Minibinder recognition of an AlpA family transcriptional regulator

The binder covered a patch of an AlpA family transcriptional regulator from Paracoccaceae, formed by one helix and a neighbouring pair of strands joined by a turn. The helix displayed a proline, a tryptophan and an alanine, with an arginine at one end and two lysines at the other.

Target sequence, possibly one domain of the protein: MFSTHTQETVVGTGPSYVSDQHLAGRYSVSRPTIWAWLKKDPSFPKPVKLSPGCTRWRLDEIEAWEQSRAAA

Starting minibinder, 83 residues: MLEELTLEELYEVFIDLIAEIVDLIEESGDAADLEALERFMDENADVMDKGALSPEEQRRAIEELEKMKEEIKEKVRRKRRAS

The two are predicted to dock like this:
């Protein structure tokens, strides 16, 4: 259960990993668009290969990237 | 030409093609092209996973995307002339 909460968000747990499908839904874009961002935007987080067939992004890196873009 | 590239180089060519095709799809405005690219990715479950394909499989994926890219480029060219 993600209950981070309260008035201030506290994040003290280990990383969550998300797929290109998750990110596509999160940003309302296609999966190929996520991979295009990886190539075109040096600040977009690089994924991690957790095992064969399992390439994922760390959610904390995604959230940091979102914050950096919002501050623009 | 592709036979001279390492698997890592082939993967980079492949990802570059994905990015180019996304740009062309945005210009063509044709949702069917996006659906075709997504179907390609679904049918080739390991295609996006670096190192999952053999060099021969990666070259085949590149050739398929190059064909798709050229088809979309023709649509964009026709759209420009029809304007």
């Amino acid at each position: 259960m993600f209950s981070t909460h309260t008035q201030e968000t506290v994040v003290g747990t280990g990383p969550s990993y998300v797929s290109d499908q998750h990110l596509a839904g999160r940003y309302s874009v296609s999966r190929p668009t996520i991979w295009a961002w990886l190539k075109k935007d040096p600040s977009f987080p690089k994924p991690v290969k957790l095992s064969p067939g399992c390439t994922r992004w760390r959610l904390d890196e995604i959230e940091a990237w979102e914050q950096s873009r919002a501050a623009a | 030409m592709l036979e001279e590239l390492t698997l890592e180089e082939l993967y980079e060519v492949f990802i570059d093609l994905i990015a180019e095709i996304v740009d062309l799809i945005e210009e063509s405005g044709d949702a069917a092209d996006l659906e075709a690219l997504e179907r390609f990715m679904d049918e080739n479950a390991d295609v996006m996973d670096k190192g999952a394909l053999s060099p021969e499989e990666q070259r085949r994926a590149i050739e398929e995307l190059e064909k798709m890219k050229e088809e979309i480029k023709e649509k964009v060219r026709r759209k420009r002339r029809a304007s």

None of these binders was made or assayed, and all structures and binding effects are computed predictions.

At the start, binder helix 1 lay across target P32 and A36, with its D16 and D23 forming salt bridges to target K39 and K40. Helix 2 covered target S30, R31 and P32, and the following loop reached target W35, K49, G53 and T55. Every mutation below was made in the binder, and each step was compared with the working design, the best one up to that point.

Step 1. Y11I+M41V was predicted to diminish binding sharply. Binder Y11 had only grazed target W35, whereas M41 in helix 2 had rested against target R31 and P32. The variant could not be placed reliably on the target. Valine may have been too short to replace methionine, but the two mutations were not separated.

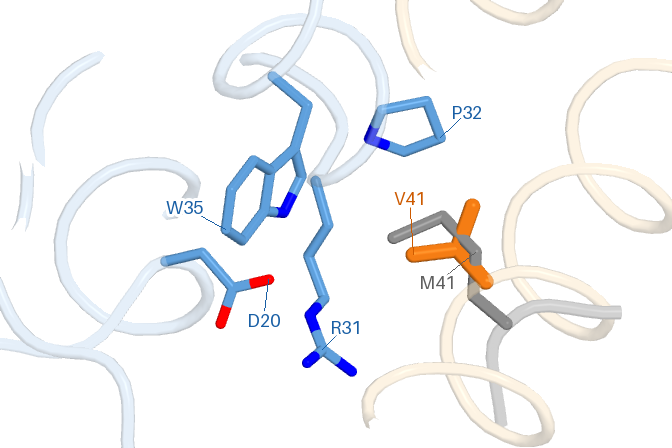
M41V near target D20, R31, P32 and W35, with the old side chain gray, the new one orange and target residues blue. These views use one predicted model apiece and draw its polar contacts as dashes; the text follows the consensus of the predictions, so the two can differ.

Step 2. D46I+D49E was expected to hurt binding. In the binder loop, D46 had brushed target G53, while D49 had hydrogen-bonded to the G53 backbone and to target T55. No dependable binding arrangement emerged. Glutamate kept the charge, but its extra carbon may have spoiled those bonds, and isoleucine removed a polar group nearby.

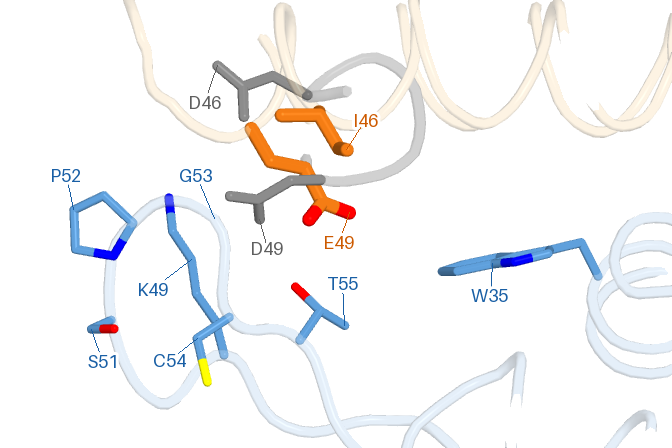
D49E and D46I, overlaid on the earlier design's pose, near target K49, G53 and T55.

Step 3. For E12I+D42L, the prediction was a large loss of binding. Binder E12 had made no consistent contact, but D42 in helix 2 had formed a salt bridge with target R31. Leucine could not supply that charge pairing, which plausibly helped leave the variant without a well-defined complex.

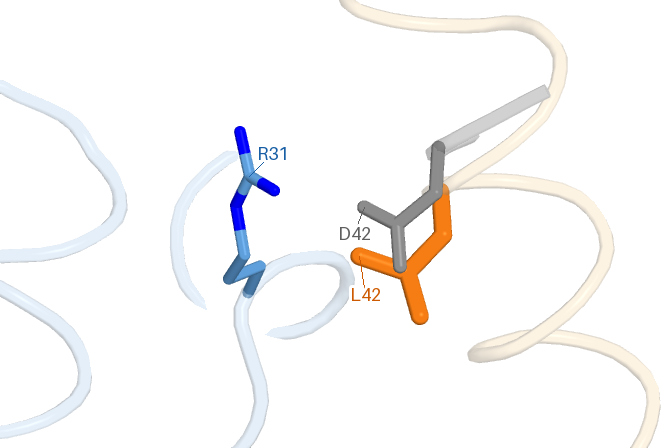
D42L beside target R31.

Step 4. K50E was predicted to boost binding. The binder's loop lysine had made a backbone hydrogen bond to target K49. Glutamate lay against K49 and formed backbone hydrogen bonds with target G53 and T55, while binder D49 gained contacts with target C54 and T55 and a salt bridge to target R56. Reversing the charge probably let the loop settle closer to this basic region. The variant became the working design.

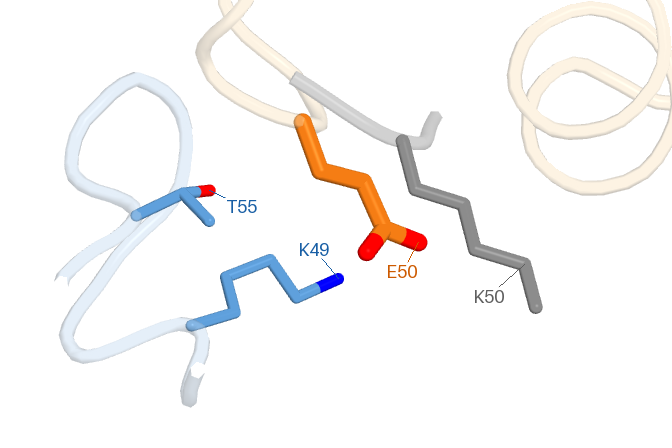
K50E beside target K49 and T55.

Step 5. D23N+E26P was predicted to be harmful. In helix 1, D23 had formed a salt bridge with target K40, and E26 had lightly touched the same lysine. Neither replacement kept a steady contact, and binder D49 lost its hold on target C54 and the T55 backbone. Losing both acids beside a lysine was a likely cost, as was a proline within a helix.

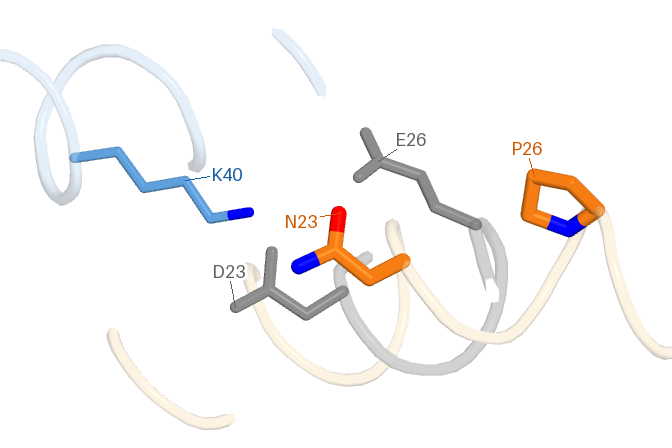
D23N and E26P near target K40.

Step 6. I15M+M41R was expected to hurt binding severely. Binder I15 in helix 1 had leaned on target W35 and K39, and M41 on target R31 and P32. The variant's position on the target was uncertain. A new arginine facing R31 suggested charge repulsion, although I15M may also have contributed.

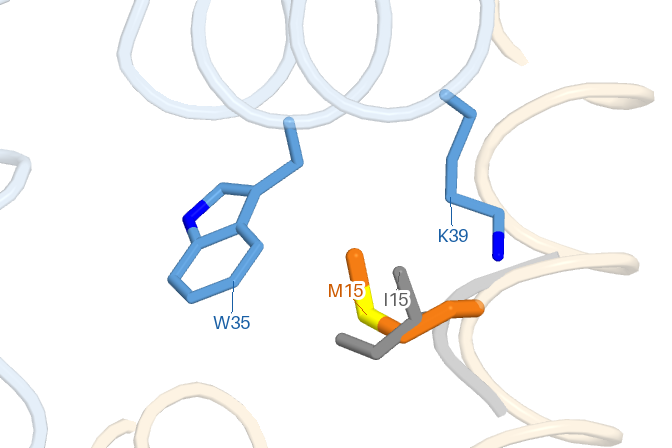
I15M, overlaid on the earlier design's pose, near target W35 and K39.

Step 7. Y11S+E50D was predicted to diminish binding greatly. Serine gave up the tyrosine's faint contacts with target W35 and T55. Aspartate formed a salt bridge with target K49 but lacked the backbone bonds of E50, and binder D49 slipped from target C54 and the T55 backbone. The fit of the loop seemed to count for more than one added charge pair, though the lost tyrosine may have mattered too.

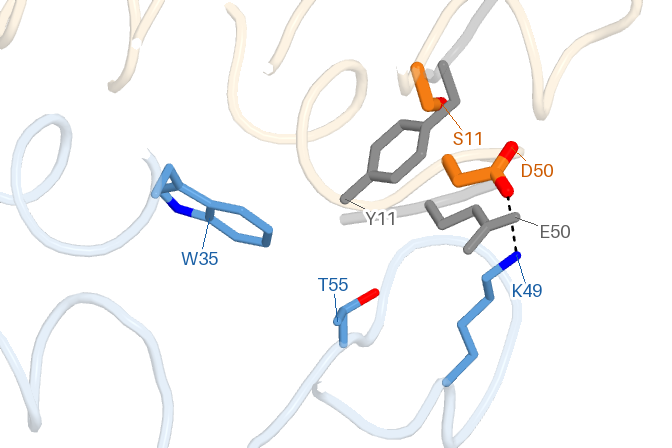
E50D and Y11S near target W35, K49 and T55.

Step 8. L37K+E50K was predicted to be very harmful, and no reliable complex was obtained. E50K undid step 4, restoring a positive charge near target K49. L37K put another where a helix 2 leucine had covered target P32. Since the starting design had docked with K50 present, the failure to dock pointed to lysine being a poor partner for the nonpolar proline ring.

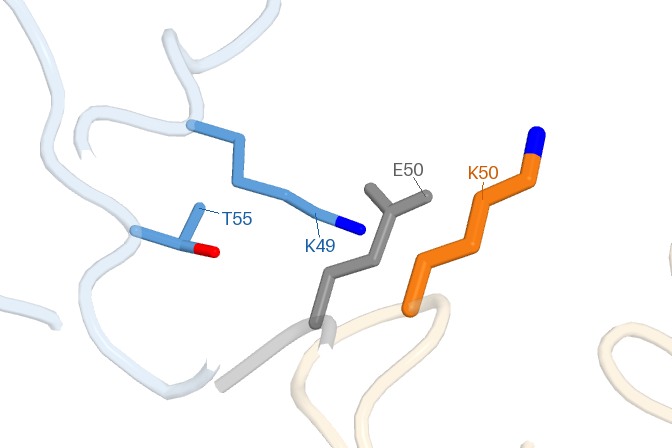
E50K beside target K49 and T55.

Step 9. E12S+I15L was expected to help binding. Binder E12, which by then formed a salt bridge with target K39, gave way to a serine that hydrogen-bonded to that lysine through both side chain and backbone. L15 kept the isoleucine's contact with K39 but not with target W35. Binder D16, A19 and V22 gained contacts with target K39, K40 and T33 respectively, while I18 left target P32 and D49 lost some contacts. Helix 1 had apparently reseated itself, with neither mutation creditable alone. Both were carried forward.

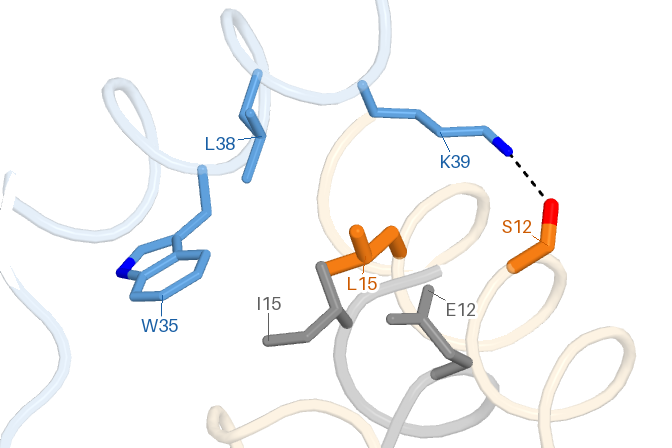
I15L and E12S near target W35, L38 and K39.

Step 10. M48K alone was predicted to diminish binding markedly. The binder's loop methionine had lain against target W35. Lysine kept that contact and added a salt bridge to target D20, but its charge came close to target R31, which binder M41 no longer touched. Repulsion from the arginine probably outweighed both the new bridge and the contacts that binder I18 and M41 gained with W35.

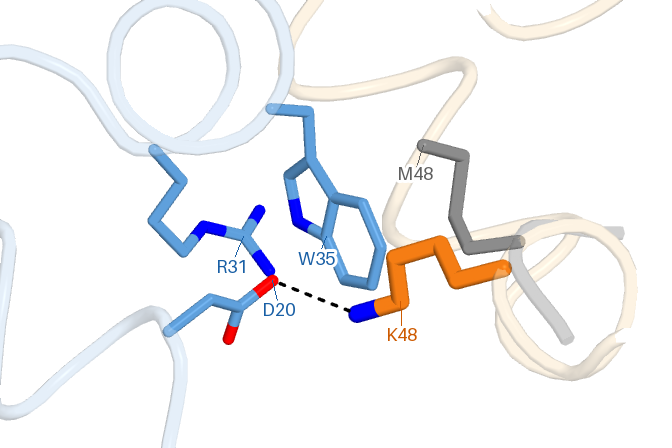
M48K among target D20, R31 and W35.

Step 11. L15E was expected to hurt binding badly. Leucine had rested against target K39, and with glutamate the binder had no trustworthy placement. An acid might seem a natural partner for lysine, but this position apparently needed to meet its hydrocarbon stem, close to the nonpolar target residues W35 and L38.

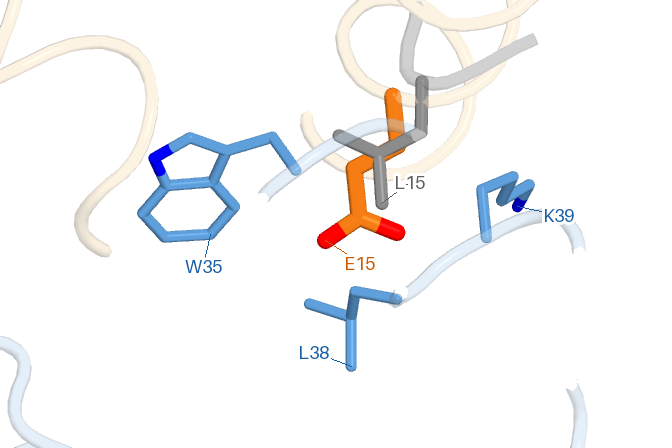
L15E near target W35, L38 and K39.

Step 12. A steep drop in binding was predicted for S12D+M41L. Aspartate exchanged the serine's hydrogen bonds to target K39 for a salt bridge. Leucine still touched target P32 but, unlike methionine, did not reach target R31. Either change could have been responsible.

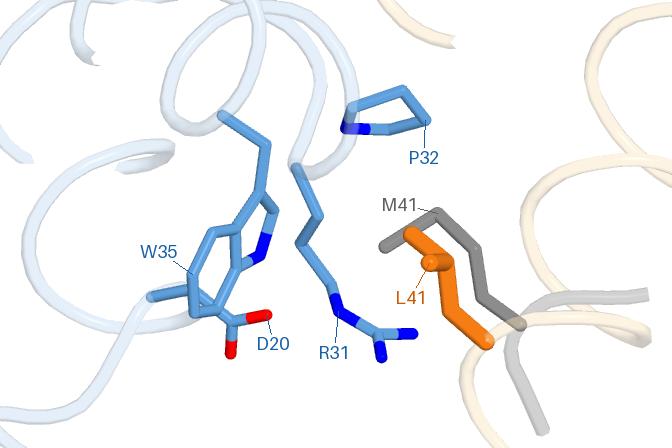
M41L near target D20, R31, P32 and W35.

Step 13. M41L+A45H was predicted to be strongly harmful. Binder L41 again kept target P32 and lost R31, and binder V22 lost target T33. Loop position 45 made no lasting contact as alanine or histidine. Two poor results sharing M41L suggested that methionine's reach mattered, without proving it.

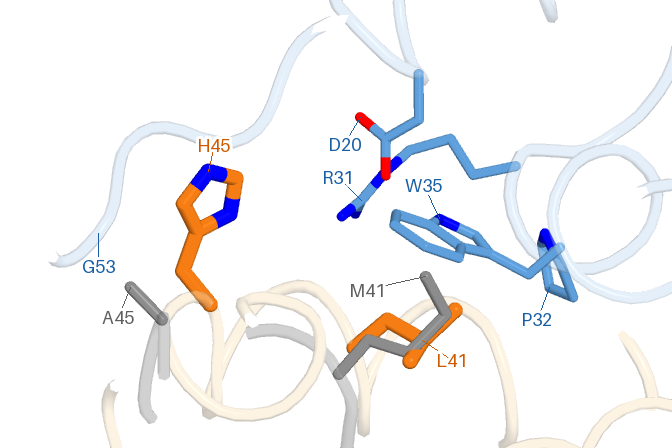
M41L and A45H near target R31, P32, W35 and G53.

Step 14. Y11F+L15F was predicted to diminish binding substantially. Binder F11 lost the tyrosine's marginal contact with target W35, while F15 touched W35 as well as the K39 that leucine had met. These contacts did not explain the size of the loss, though a rigid ring may have fitted poorly at position 15.

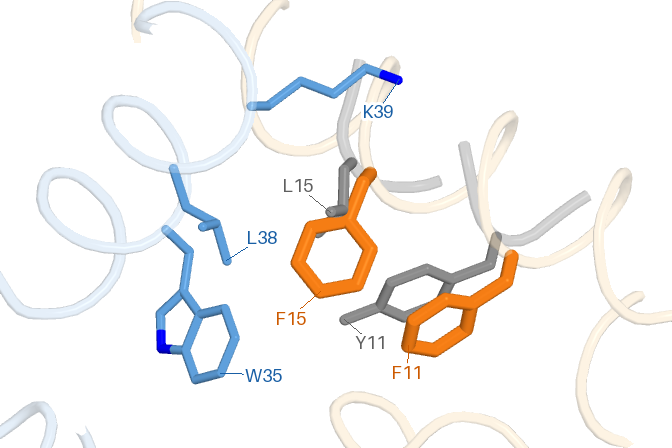
L15F and Y11F near target W35, L38 and K39.

Step 15. A19P+E38N was expected to hurt binding considerably. Proline kept the alanine's contacts with target A36 and K40 and added K39, and N38 in helix 2 stayed against target P32. Binder L15, I18 and M41 gained contacts, but S12 lost a hydrogen bond to K39, D16 drew back from it, and V22 left target T33. Proline, which cannot donate a backbone hydrogen bond, may have distorted helix 1.

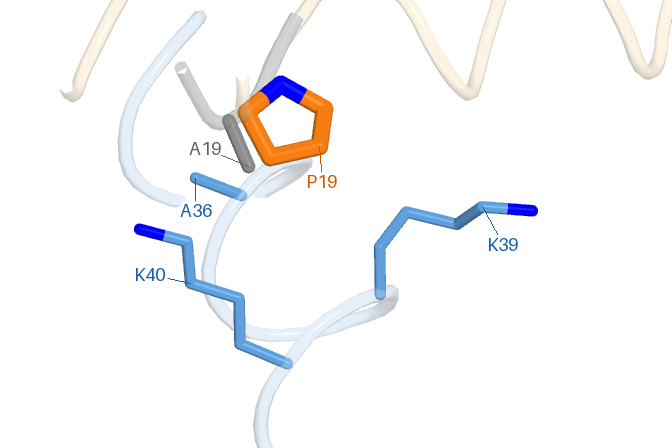
A19P beside target A36, K39 and K40.

Step 16. L34V+M41V was predicted to be highly harmful. Binder L34 had covered target S30 and P32, and M41 had covered R31 and P32. With both shortened, no binding mode could be assigned with confidence. Valine has less reach and favors helices less, so helix 2 may have lost its grip around the proline.

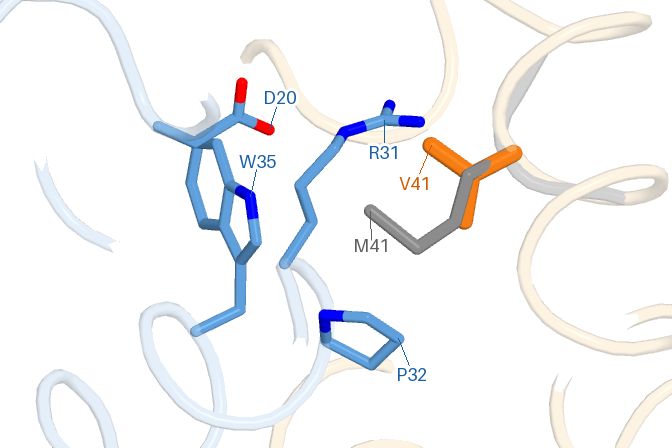
M41V, overlaid on the earlier design's pose, near target D20, R31, P32 and W35.

Step 17. On its own, A19W was predicted to diminish binding steeply. Tryptophan touched target A36 and K40, as alanine had, and binder I18 regained target P32, but the salt bridge from binder D23 to K40 disappeared. The large ring probably crowded the lysine away from its partner.

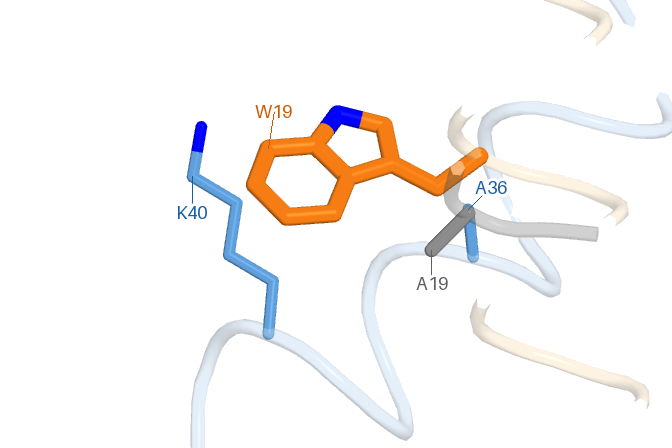
A19W beside target A36 and K40.

Step 18. V22Y+M41V was expected to hurt binding greatly, and the complex was left unresolved. Binder V22 in helix 1 had nestled among target P32, T33 and A36, a space perhaps too tight for tyrosine. M41V again shortened the side chain facing target R31 and P32, so the blame could not be divided.

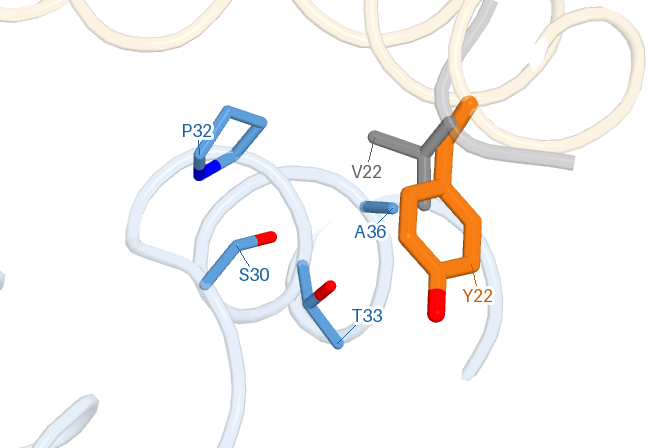
V22Y near target S30, P32, T33 and A36.

Step 19. A19V+D33T was predicted to be helpful. Valine kept the contacts with target A36 and K40 and added K39, although binder D16 lost its close packing against that lysine. Position 33 in helix 2 had no steady contact before or after. Modest extra bulk at position 19 was the likelier explanation, but it was not isolated. Both mutations were kept.

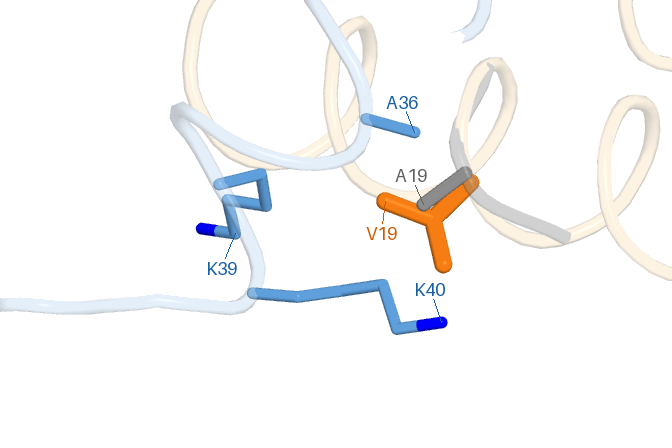
A19V beside target A36, K39 and K40.

The best design overall carried E12S+I15L+A19V+D33T+K50E. It was predicted to bind far better than the starting design, with a confidently modelled interface.

Final sequence: MLEELTLEELYSVFLDLIVEIVDLIEESGDAATLEALERFMDENADVMDEGALSPEEQRRAIEELEKMKEEIKEKVRRKRRAS

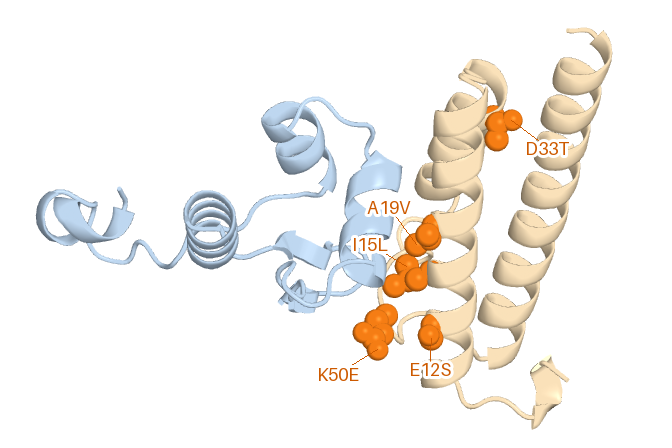
The whole final complex, with the target pale blue, the binder pale orange and side chains that differ from the start as orange spheres.

For this target, the predictions favored a nonpolar cover over P32, supplied by binder V22, L34, L37 and M41, with E38 alongside. Every variant that replaced M41 fared much worse, though always with a second mutation. Along helix 1, they favored leucine at 15 and a compact valine at 19 against target A36 and the stems of K39 and K40. At the edges, binder D16, D23 and D42 paired with target K39, K40 and R31, and binder S12 hydrogen-bonded to K39.

In the binder loop, the favored arrangement was an uncharged M48 against target W35, D46 and D49 bonding to the target G53 backbone, and D49 also bonding to target T55. Glutamate was preferred to lysine at 50, although its direct contacts did not persist in the final model.

The predictions argued against positive charge near target R31, P32 or K49, an acid at binder position 15 and a large ring at 19. Less directly, they disfavored aromatic bulk at 15 or 22, prolines in helix 1 and shorter side chains around target P32. New salt bridges appeared in several designs with much weaker predicted binding, so charge pairing seemed useful only where the surrounding fit was preserved.